Mutations in a minibinder against a lipoyl-binding domain-containing protein

The binder covered a surface formed by three stretches of its target, a lipoyl-binding domain-containing protein from Roseobacteraceae: a turn rich in glycine and threonine, a short and mostly nonpolar helix bearing a glutamate, and a loop running into a strand. Every structure and every statement about binding below came from computation, and none from experiment.

Target sequence: MQTKRSQKAGGFTAMKEHVYITGTGERVRERGGLVEVGLSPEAQVALGDLLHFQSLKVGDRVKEGDRLFVVEGNLTAAEFYSPVDGYIDSVTGDPKISDWLVTLKPREM

Starting binder, 75 residues: MRPRLRIYEVEEDDDTVTYVVDVGPNYILIFRVRRGDGPTDLYLKRRDHDFFQRFRFRNLEQAIEVAYRLAEFLQ

Predicted complex (target, then binder):
Amino acid sequence: MQTKRSQKAGGFTAMKEHVYITGTGERVRERGGLVEVGLSPEAQVALGDLLHFQSLKVGDRVKEGDRLFVVEGNLTAAEFYSPVDGYIDSVTGDPKISDWLVTLKPREM
Amino acid sequence: MRPRLRIYEVEEDDDTVTYVVDVGPNYILIFRVRRGDGPTDLYLKRRDHDFFQRFRFRNLEQAIEVAYRLAEFLQ
């Protein structure tokens, strides 16, 4: 019986920068005890130019799999989900030029 | 030149038509087309993997345009 998804969203390798793509198209970078979330290359191709970005607010709590933000591009729209349990640490002020849209503080296990 | 999209499977019921299209050896595109004014969904799925992402469109023509862009990117 398989008990794991493809790559472990939200897993930390100790003290090393790790970038991966989740099963739902989030690009994730784990560093400095934080989890930064952006768009996979595939999602960027599909969305085109960003028109609208709506996210949860700083301080909001999330569980792995909760909707984190929605992006509307000139071509299509998509929802993106949290790779970890935790809370929103920061949200980009410039979604059109930022590589990382939302930063999460993971919950200690 | 745009890559050719080949349909391998078509499913149909009263409210929707589903098309399945291979993109190279590793990806499948799935269109879910609703009758009437409903949205069209395009799913990008990686074979033998749990990757599965939905993109939502007003209509099929826009979804097809994005499917071509994804196919070109992923080949």
């Amino acid at each position: 019986m398989q008990t794991k998804r493809s790559q472990k969203a939200g897993g930390f390798t100790a003290m090393k920068e790790h970038v991966y793509i989740t099963g739902t198209g989030e690009r994730v970078r784990e560093r400095g005890g934080l989890v930064e979330v952006g768009l996979s290359p595939e999602a960027q191709v599909a969305l085109g130019d960003l028109l609208h970005f709506q996210s949860l607010k700083v301080g909001d709590r999330v569980k792995e799999g909760d909707r984190l933000f929605v992006v509307e591009g000139n071509l299509t729209a998509a929802e993106f989900y949290s790779p970890v349990d935790g809370y929103i640490d920061s949200v980009t002020g410039d979604p059109k030029i930022s590589d990382w849209l939302v930063t999460l503080k993971p919950r200690e296990m | 030149m745009r890559p050719r999209l080949r349909i391998y499977e078509v499913e149909e019921d009263d409210d929707t038509v589903t098309y399945v299209v291979d993109v190279g050896p590793n990806y499948i595109l799935i269109f879910r087309v609703r009758r009437g004014d409903g949205p069209t969904d395009l799913y990008l799925k990686r074979r033998d993997h749990d990757f599965f992402q939905r993109f939502r469109f007003r209509n099929l023509e826009q979804a097809i345009e994005v499917a071509y862009r994804l196919a070109e990117f992923l080949q």

In the starting model, the binder loop carrying F51 and F52 lay against the target turn. The binder's fifth strand presented Q53, F55, R56 and F57, reaching from that turn to target T76 through A78. V66, R69, L70 and F73 on the binder helix covered the target helix and target L75, while L44 on the binder's fourth strand met target E42. Each round was made from, and compared with, the best design up to that point, called the baseline.

Round 1 introduced F51→L into the binder loop, and the predicted affinity improved. The phenylalanine had rested against target G23 and G25, whereas leucine settled on T24 between them. Binder H49 gained contact with target G23, although binder F52 lost its backbone hydrogen bond to that glycine. A smaller side chain may have fitted the turn more easily than a rigid ring. This variant became the baseline.

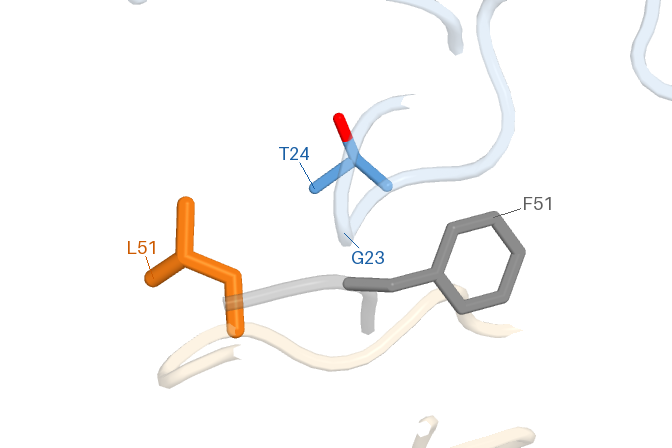
F51→L beside target G23 and T24, with the old binder laid onto the new pose, the old side chain in gray, the new one in orange and target residues in blue. These views use one predicted model apiece and draw its polar contacts as dashes; the text counts only contacts that most of the models share.

In round 2, L44→H on the fourth strand and F73→S on the helix were together predicted to hinder binding severely. Histidine still met target E42, but serine reached only V45, where the ring had covered target P41, E42 and V45. Binder L70 also parted from target A46, H49 left target G23, and R69 lost a hydrogen bond to the target V45 backbone. Uncovering the target helix was a plausible cause, though neither mutation was tested alone. Both were dropped.

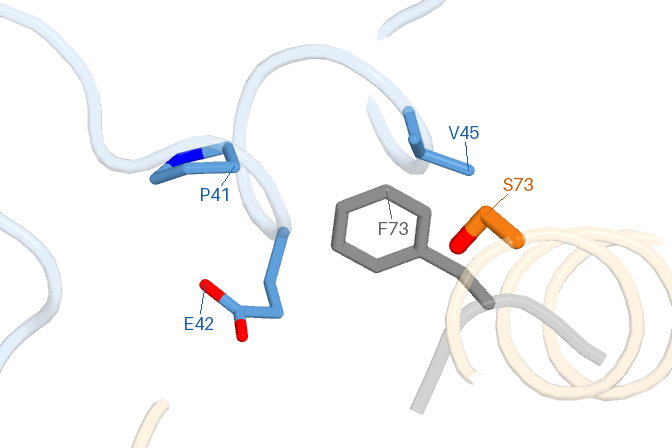
F73→S with target P41, E42 and V45.

In terms of computed binding, R56→K in round 3 was neither a gain nor a loss. This fifth-strand residue bonded to target T76 and A77 through its backbone, which lysine did equally well. Elsewhere, binder F52 regained its bond to target G23 and H49 shifted to target I21, while L51 lost target T24 and R69 lost its bond to target V45. The baseline stood.

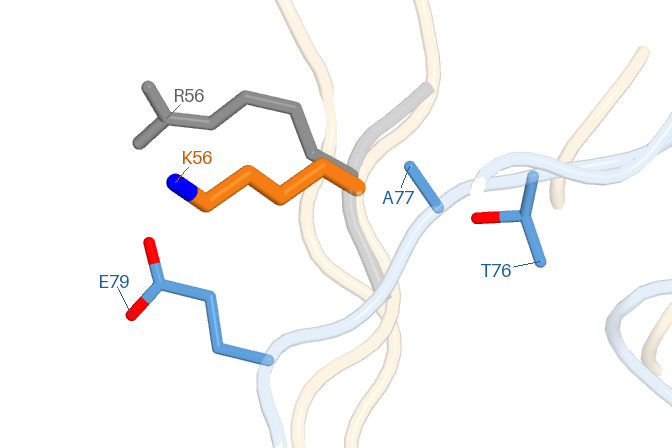
R56→K with target T76, A77 and E79.

Round 4 tested Y27→R on the third strand, which was flagged as probably leaving the predicted affinity unchanged. Tyrosine had made no lasting contact with the target, and arginine formed a salt bridge with target E42. However, binder H49 and L51 lost their contacts with target G23 and T24, respectively, and the bond from binder R69 to target V45 disappeared. These losses may have offset the new charge pair, and the mutation was not kept.

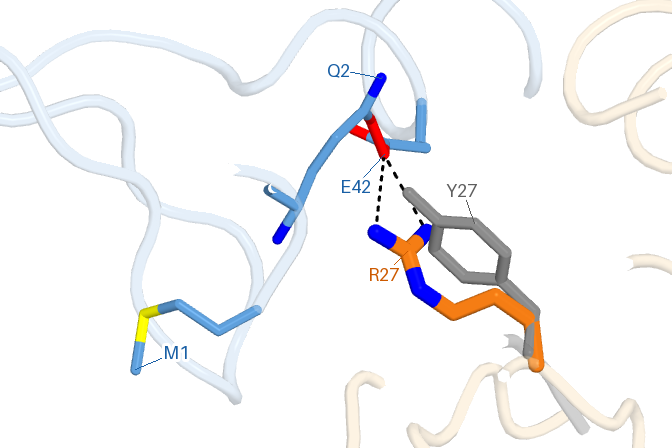
Y27→R with target M1, Q2 and E42.

According to the prediction, the round 5 variant, with H49→T and F52→A in the loop, bound better than the baseline. Histidine had lain against target T22 and G23, while threonine only grazed G23. Position 52 stayed at the fringe of target G23 and T24 with or without its ring. Binder R46 gained a hydrogen bond to the backbone of target I21, perhaps because a slimmer loop gave it access. The two mutations could not be credited separately, and both were carried forward.

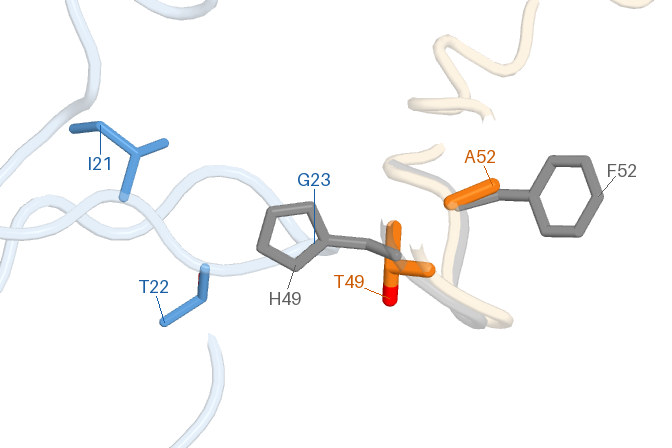
H49→T and F52→A with target I21, T22 and G23.

Introduced into this new baseline in round 6, R56→K left the modelled affinity about the same. Lysine kept the backbone hydrogen bond to target T76 and added a backbone pairing with A77 and a salt bridge with E79. Exposed charge pairs compete with water and often yield little, which might explain the lack of benefit. Arginine was retained.

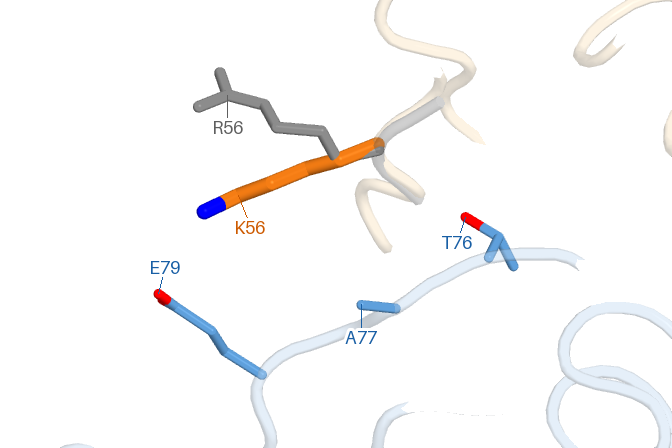
R56→K beside target T76, A77 and E79.

Round 7 combined A52→L in the loop with F55→W on the fifth strand, a pair expected to hinder binding greatly. Leucine, like alanine, hardly reached the target turn. F55 had spanned target A43 and A46 on one side and T76 and A78 on the other, but tryptophan lay only against the helix, at E42, A43 and A46. Binder Q53 traded its hydrogen bond to the target T24 backbone for one to target S40, and binder R46 and L51 lost their holds on target I21 and T24. The larger ring probably fitted poorly, although a contribution from leucine could not be excluded. Neither was kept.

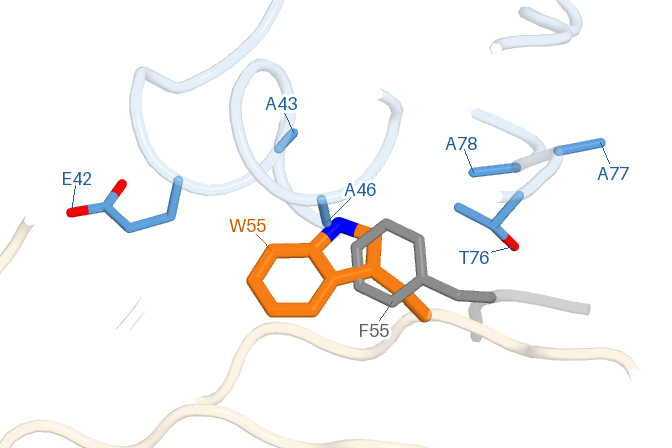
F55→W among target E42, A43, A46, T76, A77 and A78.

In round 8, F57→A on the fifth strand was an improvement over the baseline in predicted binding. The ring had rested on target T76, and alanine only brushed L75 and T76. In exchange, binder F55 reached target L47 and binder Y27 came against target E42. Binder R56 and R69 lost their hydrogen bonds to target T76 and V45, and L70 left target A46. Removing bulk may have let the neighbouring F55 seat more deeply. The mutation joined the baseline.

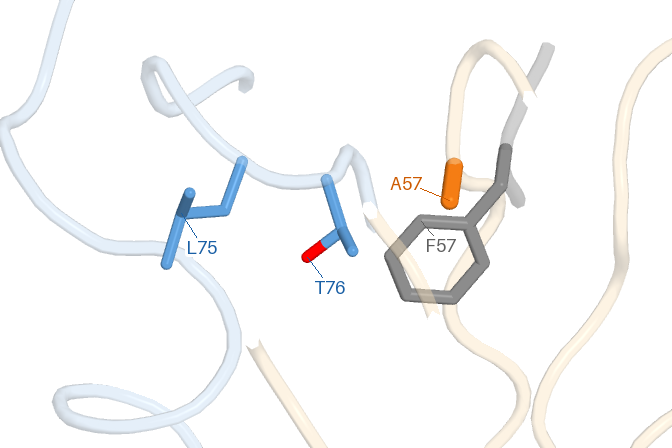
F57→A with target L75 and T76.

Round 9 made Q53→E on the fifth strand, and the calculation flagged a possible large loss of affinity. Glutamine had lain against target T24 and F80 and hydrogen bonded to the T24 backbone. The variant could not be placed reliably on the target, so its contacts were unknown. Glutamate has nearly the same shape, but its side chain cannot donate a hydrogen bond, and its charge may have been unwelcome near target E26 and E79. Glutamine stayed.

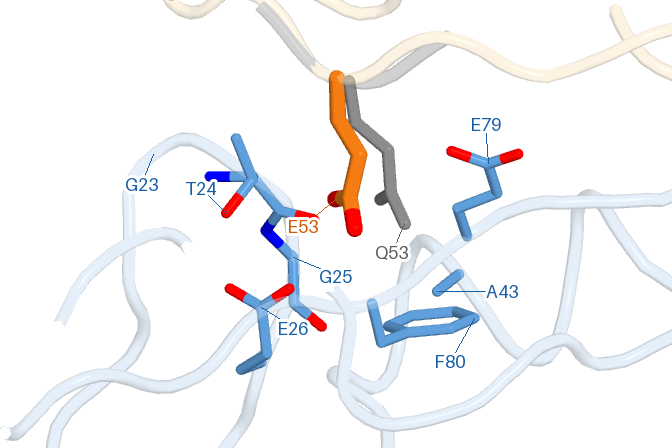
Q53→E, with the variant laid onto the earlier design's pose, near target G23, T24, G25, E26, E79 and F80.

The round 10 variant, carrying Y27→Q and A52→T, was predicted to bind much as the baseline did. Tyrosine had by then been touching and hydrogen bonding to target E42, and glutamine did neither. In the loop, T52 gained a backbone pairing with target G23, binder L51 moved from target G23 and T24 to I21, and binder Q53 lost its bond to T24 while gaining contact with target G25. Gains and losses apparently balanced, and the baseline was unchanged.

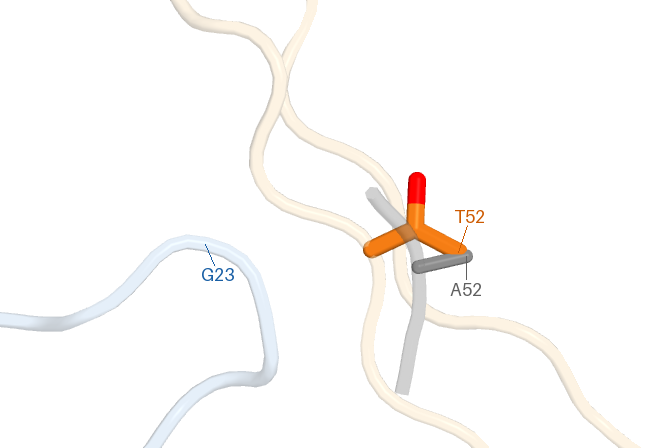
A52→T with target G23.

Introduced together in round 11, L51→S and F73→Y conserved the predicted affinity. Serine only skimmed target G23 and T24, which leucine had covered. On the binder helix, tyrosine held target P41 and V45 but gave up E42. This tolerance suggested that leucine's own contacts mattered little, and that the gain in round 1 may have come from removing phenylalanine. Neither mutation was adopted.

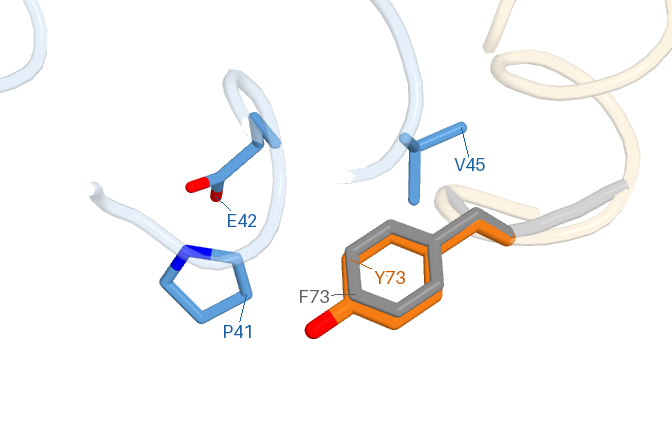
F73→Y with target P41, E42 and V45.

For this binder, the loop mutations D22→P and L51→S in round 12 were computed to be neutral for binding. Binder position 22 had no stable contact with the target as either aspartate or proline. Serine at 51 kept contact with target G23 and lost T24, again implying that a small polar residue could serve beside the turn. The pair was set aside.

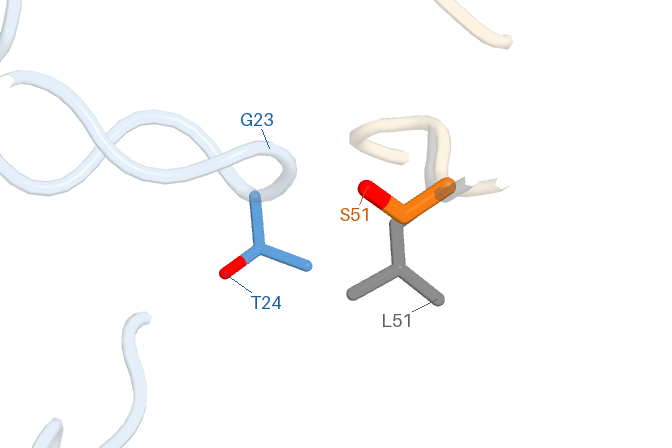
L51→S with target G23 and T24.

Round 13 tested F73→Y alone, which was neither a step forward nor a step back in modelled binding. As before, the ring remained on target P41 and V45 and lost E42. An aromatic face over those nonpolar side chains seemed sufficient, with or without a hydroxyl group. Phenylalanine remained in the baseline.

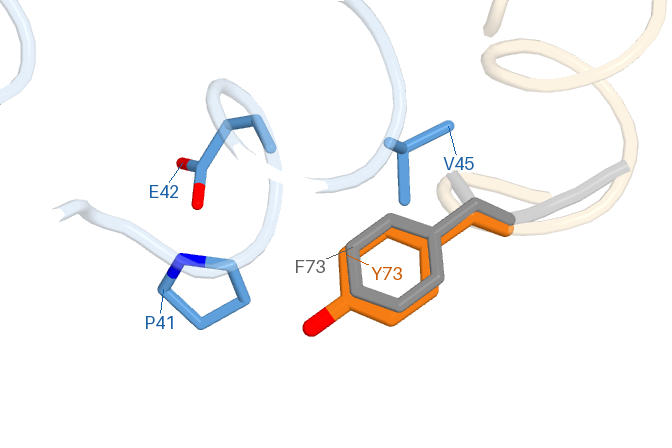
F73→Y beside target P41, E42 and V45.

In round 14, G36→R was flagged as unlikely to alter the predicted affinity. This binder loop position made no persistent contact with the target before or after, so the added positive charge presumably faced solvent. It was not carried forward.

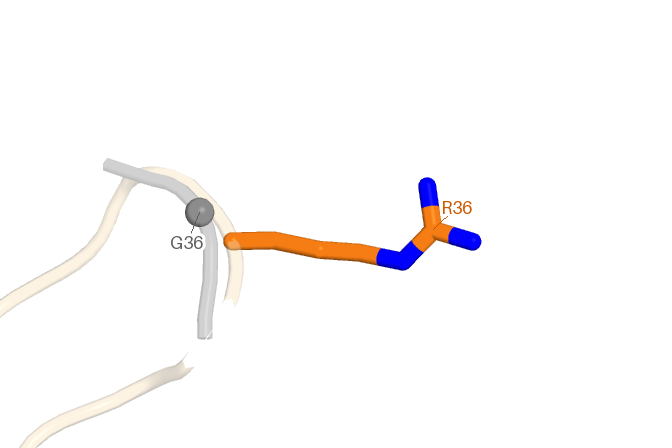
G36→R, with no target residue close enough to be drawn.

According to the prediction, the round 15 variant, with F55→M and A57→I on the fifth strand, bound worse than the baseline. Methionine reached the same target residues as phenylalanine, namely A43, A46, L47, T76 and A78. Isoleucine restored contact with target T76, and binder L51 lost target T24. The contacts alone did not explain the decline. A flexible chain may have filled the site less well than a flat ring, or renewed bulk at 57 may have undone the benefit of alanine. Both were discarded.

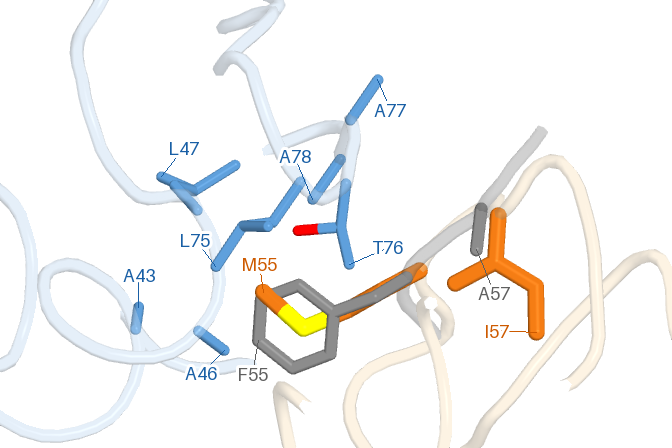
F55→M and A57→I among target A43, A46, L47, L75, T76 and A78.

Introduced again in round 16, R56→K gave a computed affinity that matched the baseline's. Both residues paired with target A77 backbone to backbone, an interaction that did not involve the charged tip of either side chain. Arginine stayed in place.

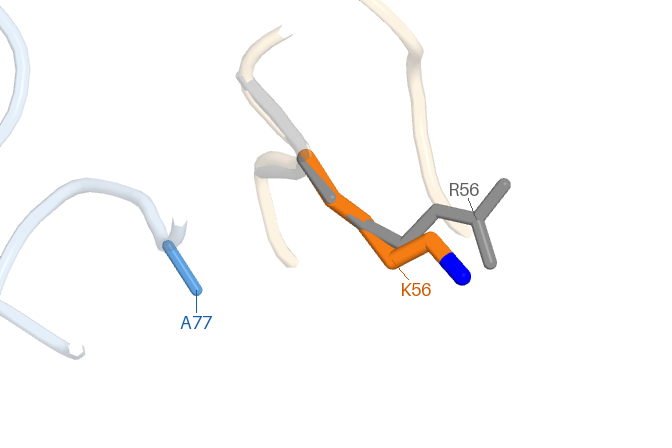
R56→K with target A77.

In round 17, R46→I on the fourth strand and R56→G on the fifth were predicted to hinder binding. R46 had lightly touched target I21 and T22, and isoleucine made no steady contact. Glycine preserved the backbone pairing with target A77, while binder L51 lost target T24. Glycine favors strands poorly and may have loosened this one, but the loss of R46 could also have been responsible. Neither was kept.

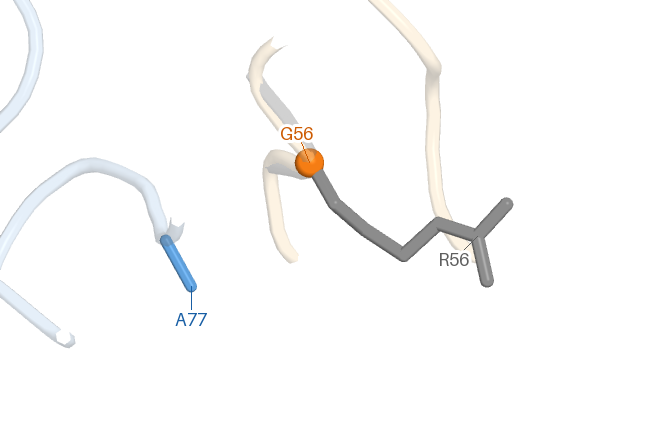
R56→G with target A77.

In terms of predicted binding, T49→A in round 18 was neither a gain nor a loss. Threonine in this loop had no sustained contact with the target, and alanine just grazed target G23, which binder L51 no longer covered. The position seemed indifferent between these small residues, and the baseline stood.

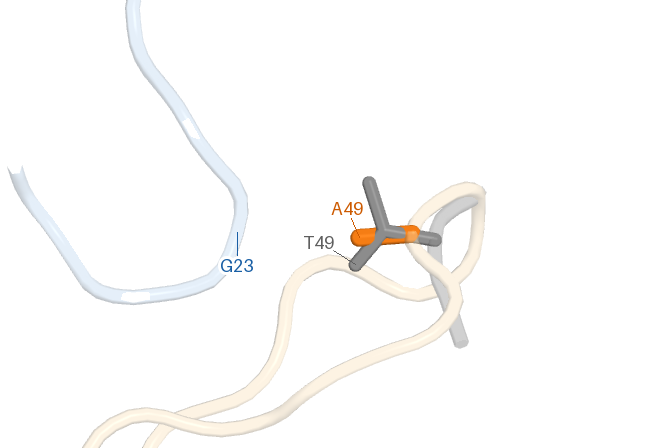
T49→A with target G23.

The best design overall was the one from round 8, carrying H49→T, F51→L, F52→A and F57→A. It was predicted to bind far better than the starting binder, and its interface was modelled with confidence.

Final sequence: MRPRLRIYEVEEDDDTVTYVVDVGPNYILIFRVRRGDGPTDLYLKRRDTDLAQRFRARNLEQAIEVAYRLAEFLQ

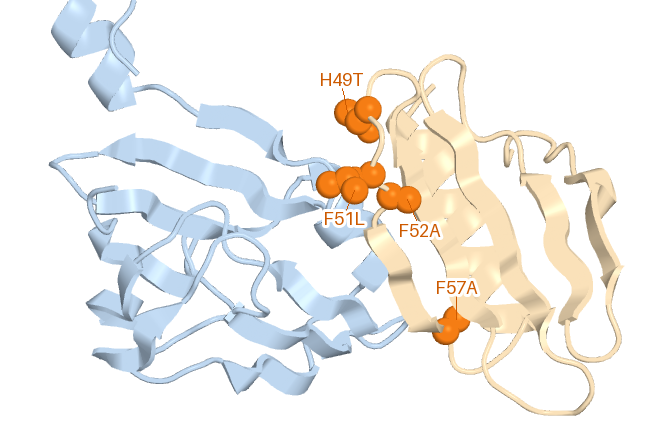
The whole final complex, with the target in pale blue, the binder in pale orange and the side chains that differ from the start as orange spheres.

Against this target, the predictions favored a few well-fitted anchors with small residues around them. Binder position 55 was best served by phenylalanine, set among target A43, A46, L47, T76 and A78. Position 53 favored neutral glutamine against target T24 and F80, and position 73 an aromatic ring, phenylalanine or tyrosine, over target P41 and V45. Position 56 paired its backbone with target A77 and accepted arginine or lysine. Binder V66, R69 and L70 completed the cover of target V45, A46 and L75 but were never varied, and binder Y27 and L44 flanked target E42.

Every predicted gain came from replacing rings with smaller side chains, at binder position 51, at 49 and 52 together, and at 57, whereas new salt bridges to target E42 or E79 brought no net benefit. The predictions argued most directly against a negative charge at binder position 53. With less certainty, because each came paired with another mutation, they also disfavored tryptophan or methionine at 55, serine at 73, glycine at 56 and a return to bulk with isoleucine at 57.